# Side chains at the interface with a sigma-70 domain protein

The target is an RNA polymerase sigma-70 domain-containing protein from Bacillota.

Target sequence: MKSFPNPLTPSEEKYYIRKYTEGDLEAKHILIERNLRLVAHVIKKYQNSEEDPEDLISIGTIGLIKAVVTFNPDKGNRLAAYASRCIENEILMYLRSKKKAAKEISLYEPIGTDREGNEIKLYDIIETDEEEVAEKNSPKRKYTDTL

Starting minibinder: MTMAEFYNEYAEEIKQAKTPVEAFAVLAKKREKKAELRAQSGPSDDEEVRAAKQKVFDAAIDFLLNHDFSKSSQSPELEELAEILYKKLLKELQ

Structure prediction before any mutation:
């Protein structure tokens, strides 16, 4: 209930990396599985980002898989250090991509209220050519306009 | 069902899960329900939803740190999970 599976020792890591390099796909899976705890450690930093937990978990897992596939043991780094960077980079790329898409969608989201309490949307401001903001060239949704 | 109830149920499912697919792929299968609830509640999470999401984070982290992958590490399952969730995330970004 509180017992942690141990991460790979340096010699276990070296062994499985060698086996994977030789074409053993089971070694690839063991490298991924024994390092899944790294996903947990990295995503803890993003739990206040208002992201859905399942998205962060899947993105982190993809980053780990990419790290195992691309790891070069000759560069002197341990897999855990490399994988942690790959996991975080994958999450950051996802967040940047989502932020870009959200800016396009958020043209219709409220950005504040006027003094009378009416909602103001970024789309309302863009038509005045006030500031360059990401613009989505899509029709306005007929049923999205309120509450 | 509210968004908070949705995530509270997911947290309980993760606590009882025996494999990563049981723990994490369920939301990929319930994607339409999640989208339906999000449309009803809007894009922002209230405090109750945030608390329920925190329970999911806690359960997922505990599962990942304490799960004995040596017994459930029949390999295709983890790659299948990642591919399923990755495809769903790519669709949501389009």
């Amino acid at each position: 209930m509180k017992s942690f599976p141990n991460p790979l020792t340096p010699s276990e890591e070296k062994y499985y990396i060698r086996k994977y390099t030789e074409g053993d796909l089971e070694a690839k899976h063991i490298l991924i599985e024994r390092n899944l705890r790294l996903v947990a450690h990295v995503i803890k930093k993003y739990q206040n980002s208002e992201e859905d937990p399942e998205d962060l978990i899947s993105i982190g897992t993809i980053g780990l898989i990419k790290a195992v596939v691309t790891f070069n043991p000759d560069k002197g780094n341990r897999l855990a250090a490399y994988a942690s960077r790959c996991i975080e980079n994958e999450i950051l790329m996802y967040l940047r991509s989502k932020k870009k898409a959200a800016k396009e969608i958020s043209l219709y989201e409220p950005i504040g209220t006027d003094r009378e309490g009416n909602e103001i949307k970024l789309y309302d401001i863009i038509e005045t050519d006030e500031e360059e903001v990401a613009e989505k060239n899509s029709p306005k949704r007929k049923y999205t306009d309120t509450l | 069902m509210t968004m908070a109830e949705f995530y509270n149920e997911y947290a309980e499912e993760i606590k009882q899960a025996k494999t990563p697919v049981e723990a994490f792929a369920v939301l990929a299968k319930k994607r339409e329900k999640k989208a339906e609830l999000r449309a009803q509640s809007g894009p922002s999470d209230d405090e109750e939803v945030r608390a329920a999401k925190q329970k999911v984070f806690d359960a997922a982290i505990d599962f990942l740190l304490n799960h004995d992958f040596s017994k459930s590490s029949q390999s295709p399952e983890l790659e299948e999970l990642a591919e399923i969730l990755y495809k769903k995330l790519l669709k949501e970004l389009q």

However plausible they seem, all structures and binding effects here are computed predictions, not measurements.

## The target's acidic patch

Round 1 tests R38K in binder helix 2, where the arginine forms a salt bridge with target D52. The replacement is predicted to weaken binding, and no reliable pose emerges. Lysine keeps the charge, so arginine's reach or branched tip may matter.

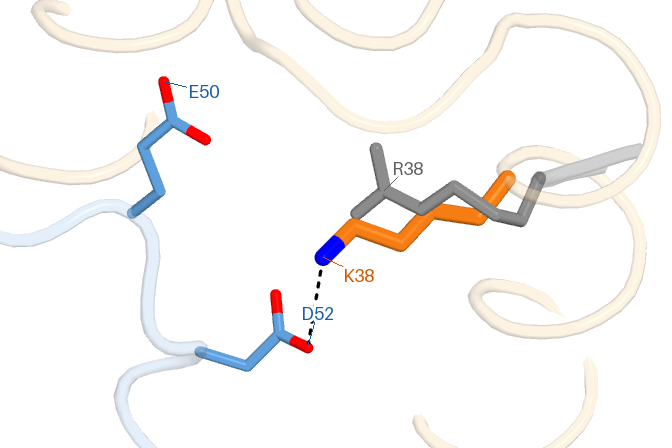
R38K near target E50 and D52, with the old side chain gray, the new one orange and target residues blue. Here and below, any dashes link polar atoms that lie close in one sampled model; the description keeps to bonds found in a majority of the models.

Round 2 tests Y7K in helix 1, whose tyrosine hydrogen-bonds to target D52. Against the parent sequence, still the starting design, this gives a poorer predicted binder with an uncertain placement. A flexible positive side chain apparently cannot substitute for the ring and hydroxyl, even beside an acid.

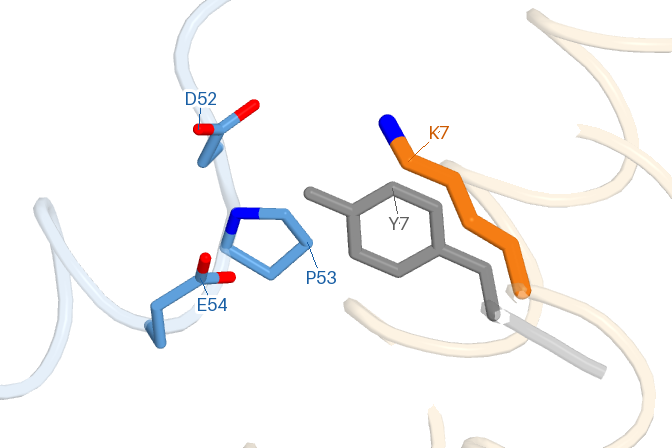
Y7K, laid onto the earlier pose, with target D52, P53 and E54.

Round 3 tests L27A in helix 2, where leucine rests against target E54. The replacement is predicted to be detrimental, and the complex cannot be modelled with confidence. Alanine is probably too short to preserve the packing.

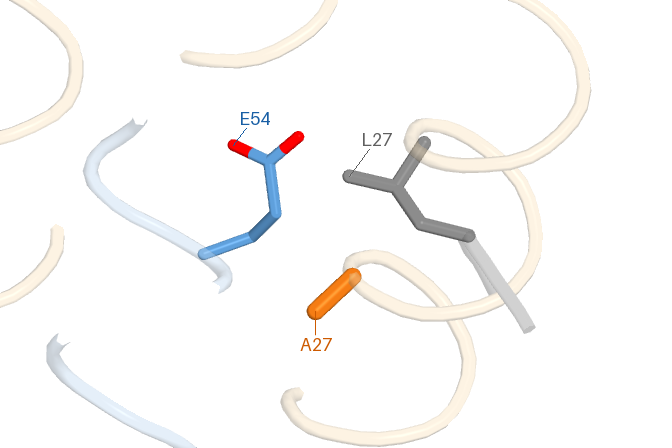
L27A beside target E54.

## The binder's helical face

Round 4 combines D45E, D62N and A82S. Binder D45, in a loop, lies near the like-charged target E50; D62 in helix 3 has no lasting contact; and A82 in helix 4 grazes target T61, I62 and I65. Predicted binding worsens. With three replacements and no dependable pose, the cause stays open.

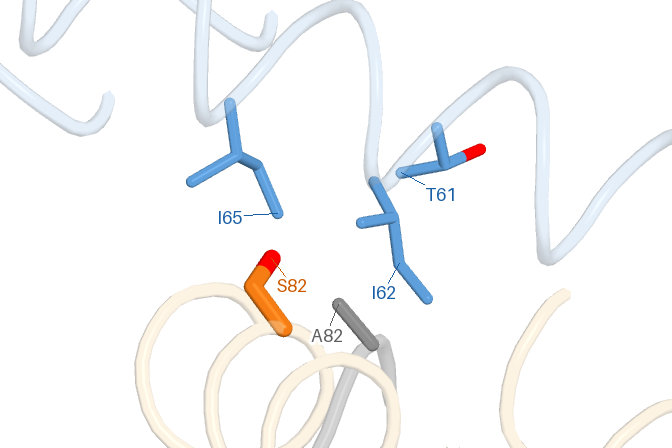
A82S with target T61, I62 and I65.

Round 5 tests L78Y in helix 4, where leucine packs against target E33 and L36. The expected effect on target engagement is about nil, and the parent sequence stays. Tyrosine touches and hydrogen-bonds to E33 but leaves L36, while the pose shifts and binder E79 loses its salt bridge to target K28. Gains and losses may cancel.

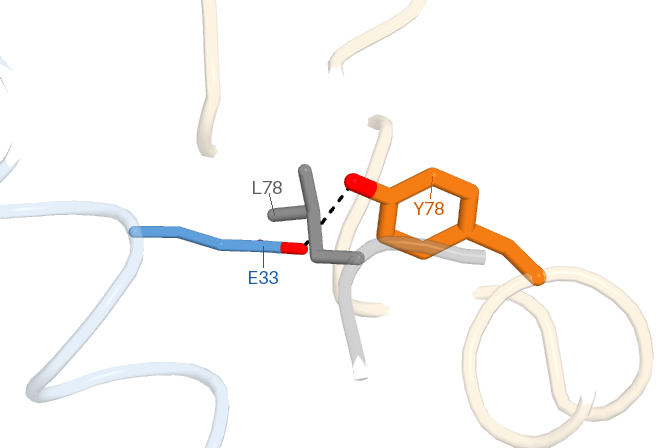
L78Y and target E33, with the old binder laid onto the new pose.

Round 6 returns to the leucine against target E54 with L27F. This is predicted to strengthen binding greatly and becomes the parent sequence. The ring keeps E54 and reaches target I57, which binder L64 now also touches. Together with the alanine result, this suggests a space that rewards nonpolar bulk.

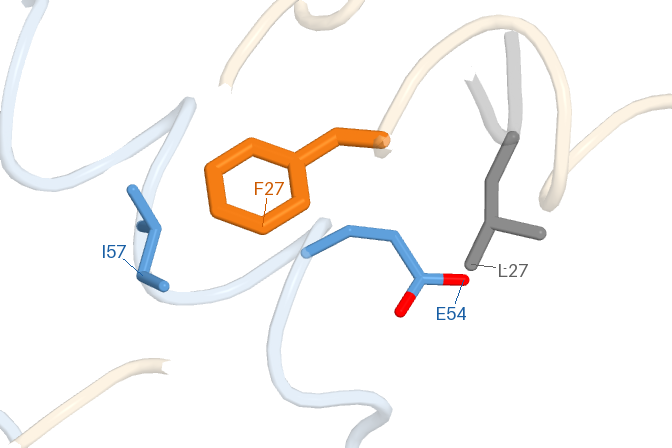
L27F with target E54 and I57, the old binder laid onto the new pose.

## Around target H29 and E33

Round 7 tests P76G in helix 4, where proline leans on target H29. The result is a better predicted binder, and it is carried forward. Glycine hardly touches H29, but binder E79 gains a hydrogen bond to it, while binder Q74 loses a backbone bond to target E33. Removing the rigid ring may let the helix settle more favorably.

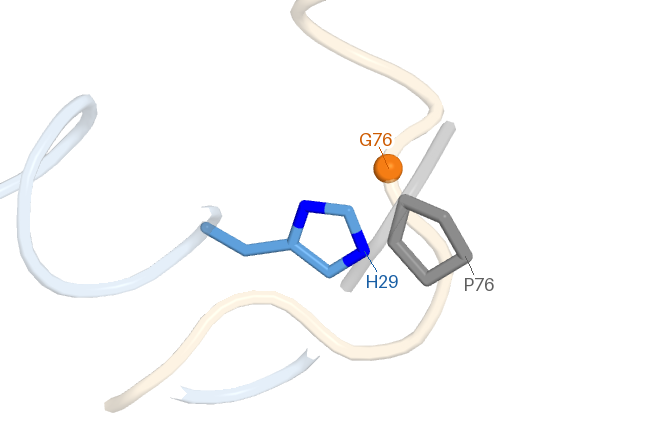
P76G beside target H29.

Round 8 combines G76V, L78I and L85I in helix 4. The glycine grazes target H29, L78 contacts target L36, and L85 contacts target S58. The set is predicted to be highly detrimental. The pose shifts: V76 has no stable partner, I78 meets H29, and I85 meets target T61 and I62. Binder E79 loses target K28, I32 and I65. All three new side chains branch close to the backbone, which may fit this helix poorly, but none can be singled out.

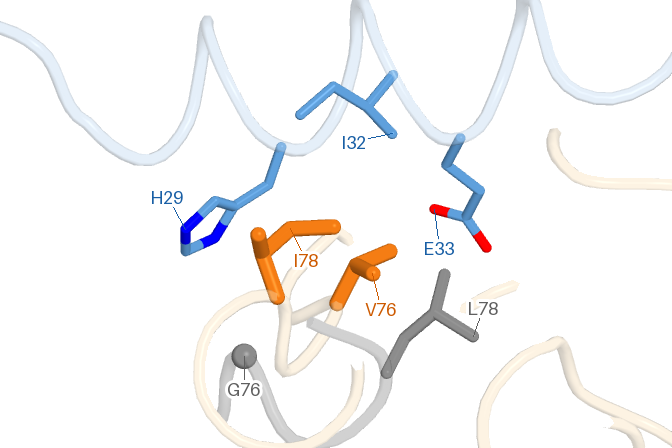
L78I and G76V with target H29, I32 and E33, the old binder laid onto the new pose.

Round 9 tests S73R in the loop before helix 4, where serine just brushes target E33. Predicted binding worsens sharply. Yet arginine packs against E33 and forms a salt bridge with it, so the contacts do not explain the loss. The loop may accommodate a long side chain poorly.

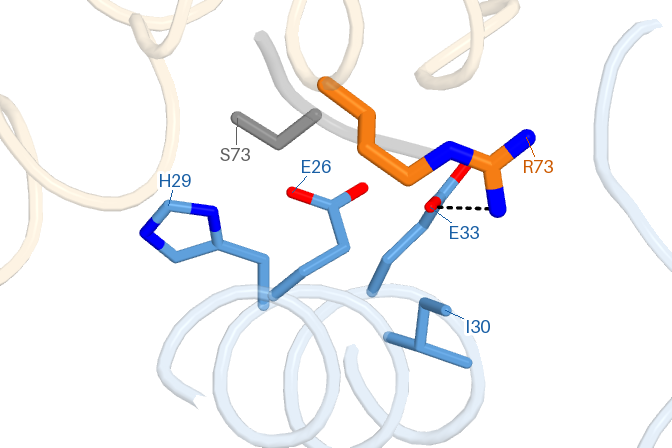
S73R with target E26, H29, I30 and E33.

Round 10 combines V56A, E79M and L89F. Binder V56 in helix 3 touches target P53. In helix 4, E79 pairs with target K28, hydrogen-bonds to H29 and packs against I32 and I65, while L89 contacts target D55, I59 and Y94. Modelled target engagement falls far below that of the parent sequence. A56 scarcely reaches P53, M79 keeps some packing but neither polar bond, and F89 loses D55. Any of these losses could contribute.

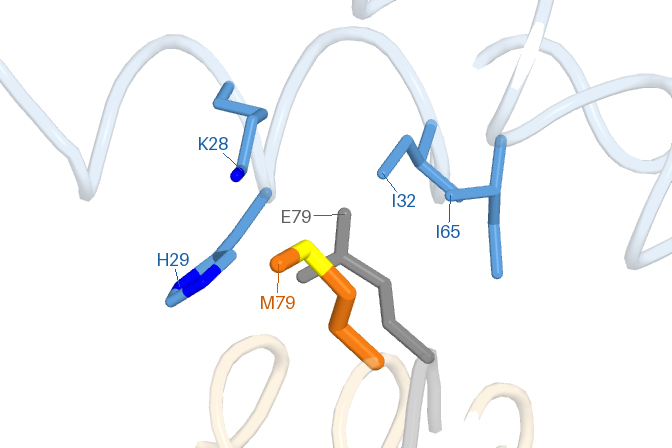
E79M with target K28, H29, I32 and I65.

## Helix 3 and its flanking loops

Round 11 combines S44K, F57Y and F69Y. Binder S44, in a loop, has no steady partner. F57 in helix 3 packs against target I43, K44, Q47 and P53, and loop residue F69 against target N6, E33 and R34. Together the replacements are predicted to strengthen binding, and all three enter the parent sequence.

Binder K44 remains unengaged, and Y69 lies against target E33, L36 and R37. Y57 touches target Q47, P53 and L56 and hydrogen-bonds to the backbone of E51. That bond is an attractive explanation, though this round cannot isolate it.

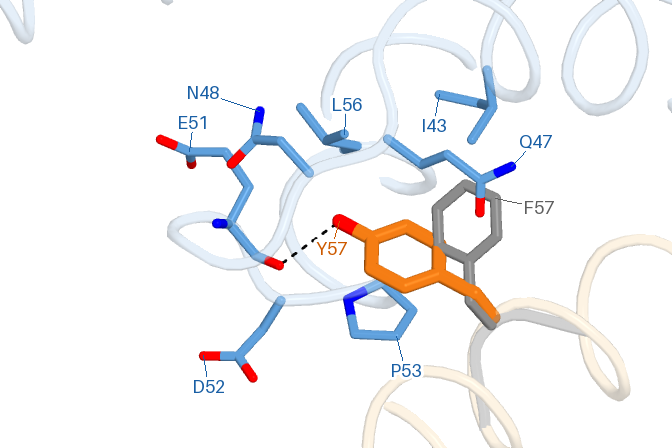
F57Y with target I43, Q47, N48, E51, D52, P53 and L56.

Round 12 tests S73T, where serine now contacts target E33 through a backbone hydrogen bond. The predicted binder is essentially unchanged, so serine stays. Threonine also hydrogen-bonds to E33, suggesting that a small polar residue suffices here.

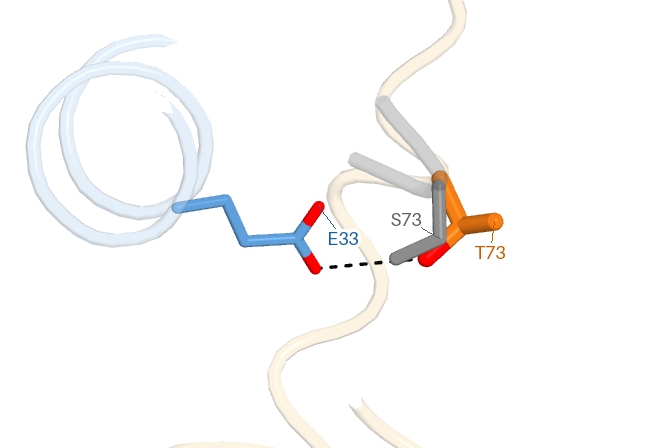
S73T beside target E33.

Round 13 tests Y69M, replacing the loop tyrosine that lies on target E33, L36 and R37. This is predicted to be roughly neutral and is not kept. Methionine finds target P5 and R34 instead, so the position seems not to need a ring.

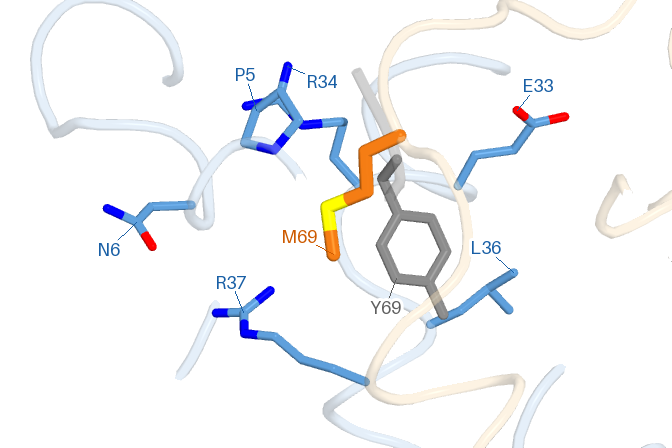
Y69M with target P5, N6, E33, R34, L36 and R37.

Round 14 combines Y57F, S72T and G76S. Binder Y57 bonds to the backbone of target E51, loop residue S72 touches target E33, and G76 makes a backbone hydrogen bond with target H29. Predicted binding worsens greatly. F57 retains its packing without the bond, T72 moves to target I30 and R34, and S76 loses H29. The pose shifts, parting binder F27 from target E54. The damage may be shared, although both sets that replace G76 have fared badly.

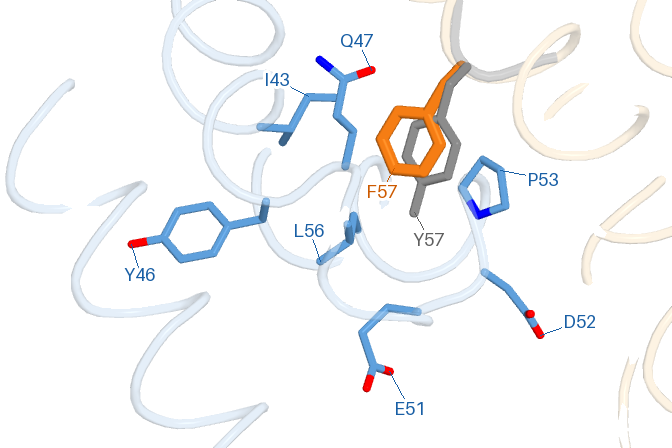
Y57F with target I43, Y46, Q47, E51, D52, P53 and L56.

Round 15 tests A60L in helix 3, where alanine lightly contacts target I57. Computed target engagement is much reduced. Leucine reaches target P53, E54 and I57, but binder R31 loses its packing on E54 and binder L64 leaves target L36. The extra bulk probably crowds a region that F27 already fills.

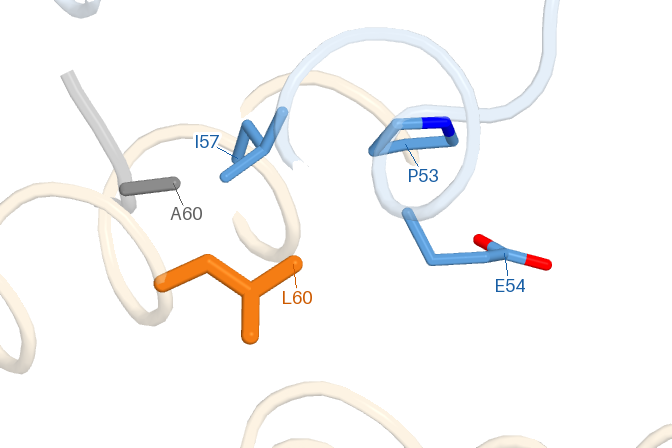
A60L with target P53, E54 and I57.

Round 16 combines R31M, Y57F and L65E. Binder R31 in helix 2 touches target E54 and forms a salt bridge with D55. Y57 bonds to the target E51 backbone, and L65 in helix 3 packs against target R37, A40 and H41. The set is predicted to weaken binding. M31 keeps E54 but loses the bridge, F57 loses its hydrogen bond, and E65 touches A40 and pairs with target K44. The new charge pair apparently does not make up for the losses.

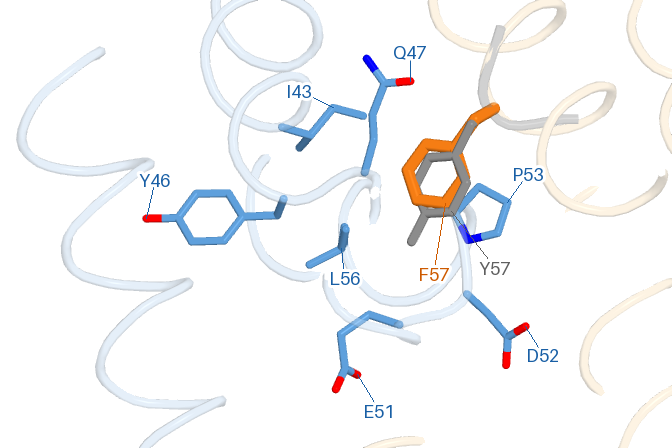
Y57F in this combination, with target I43, Y46, Q47, E51, D52, P53 and L56.

Round 17 combines N8A, P43A and L65E. Neither N8 in binder helix 1 nor P43 in a loop holds a target contact, while L65 lies against target R37, A40 and H41. The predicted binder is about as good as the parent sequence, which is retained. The alanines remain unengaged. E65 packs against A40 and H41, hydrogen-bonds to H41, makes a backbone bond with R37 and pairs with target K44. Glutamate thus seems tolerated, which points toward R31M, Y57F or both in round 16.

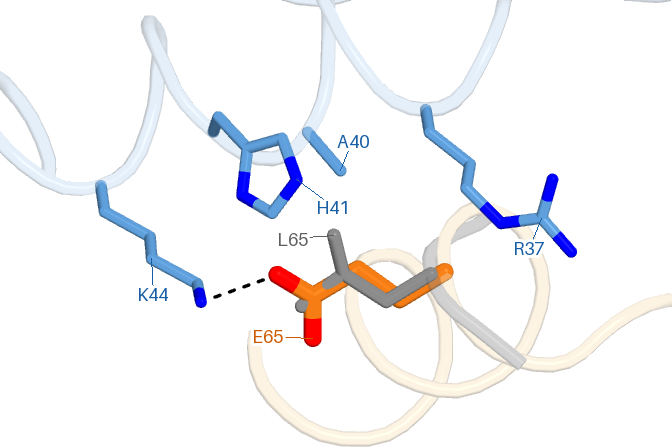
L65E with target R37, A40, H41 and K44.

## The interface as a whole

The best design comes from round 11 and carries L27F, S44K, F57Y, F69Y and P76G. It is predicted to bind far better than the starting design, with a confidently modelled interface.

Final sequence: MTMAEFYNEYAEEIKQAKTPVEAFAVFAKKREKKAELRAQSGPKDDEEVRAAKQKVYDAAIDFLLNHDYSKSSQSGELEELAEILYKKLLKELQ

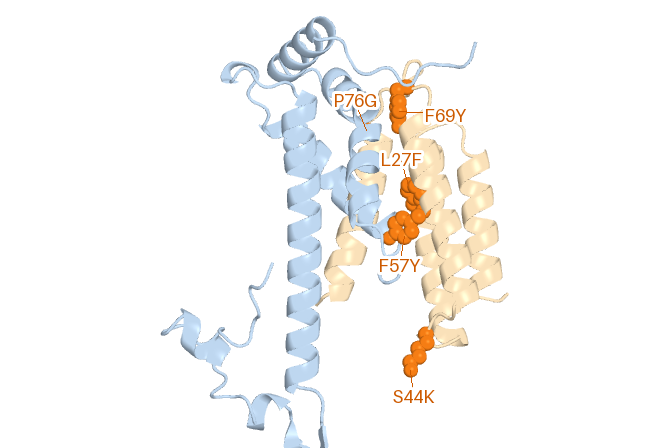
The final complex, with the target pale blue, the binder pale orange and side chains that differ from the start as orange spheres.

The predictions favor a nonpolar center bordered by specific polar contacts. Binder F27 has the clearest support, placing a large ring against target E54 and I57. Binder F24, L64, Y86, L89 and L93 extend the modelled packing, though their individual importance is untested.

At the target's acidic patch, the predictions favor tyrosine at binder position 7 and arginine at 38 over lysine, although R38 has no steady contact in the final model. Binder R31, K34 and K53 supply salt bridges there. Evidence from combined replacements also favors tyrosine at 57, for the target E51 backbone, and glutamate at 79, for target K28 and H29.

Small residues are preferred at three binder positions: alanine at 60, serine or threonine at 73, and glycine at 76. Positions 65, 69 and 78 appear more tolerant. The predictions argue against shrinking position 27, adding bulk at 60 or 73, and assuming that an extra contact or salt bridge means tighter binding.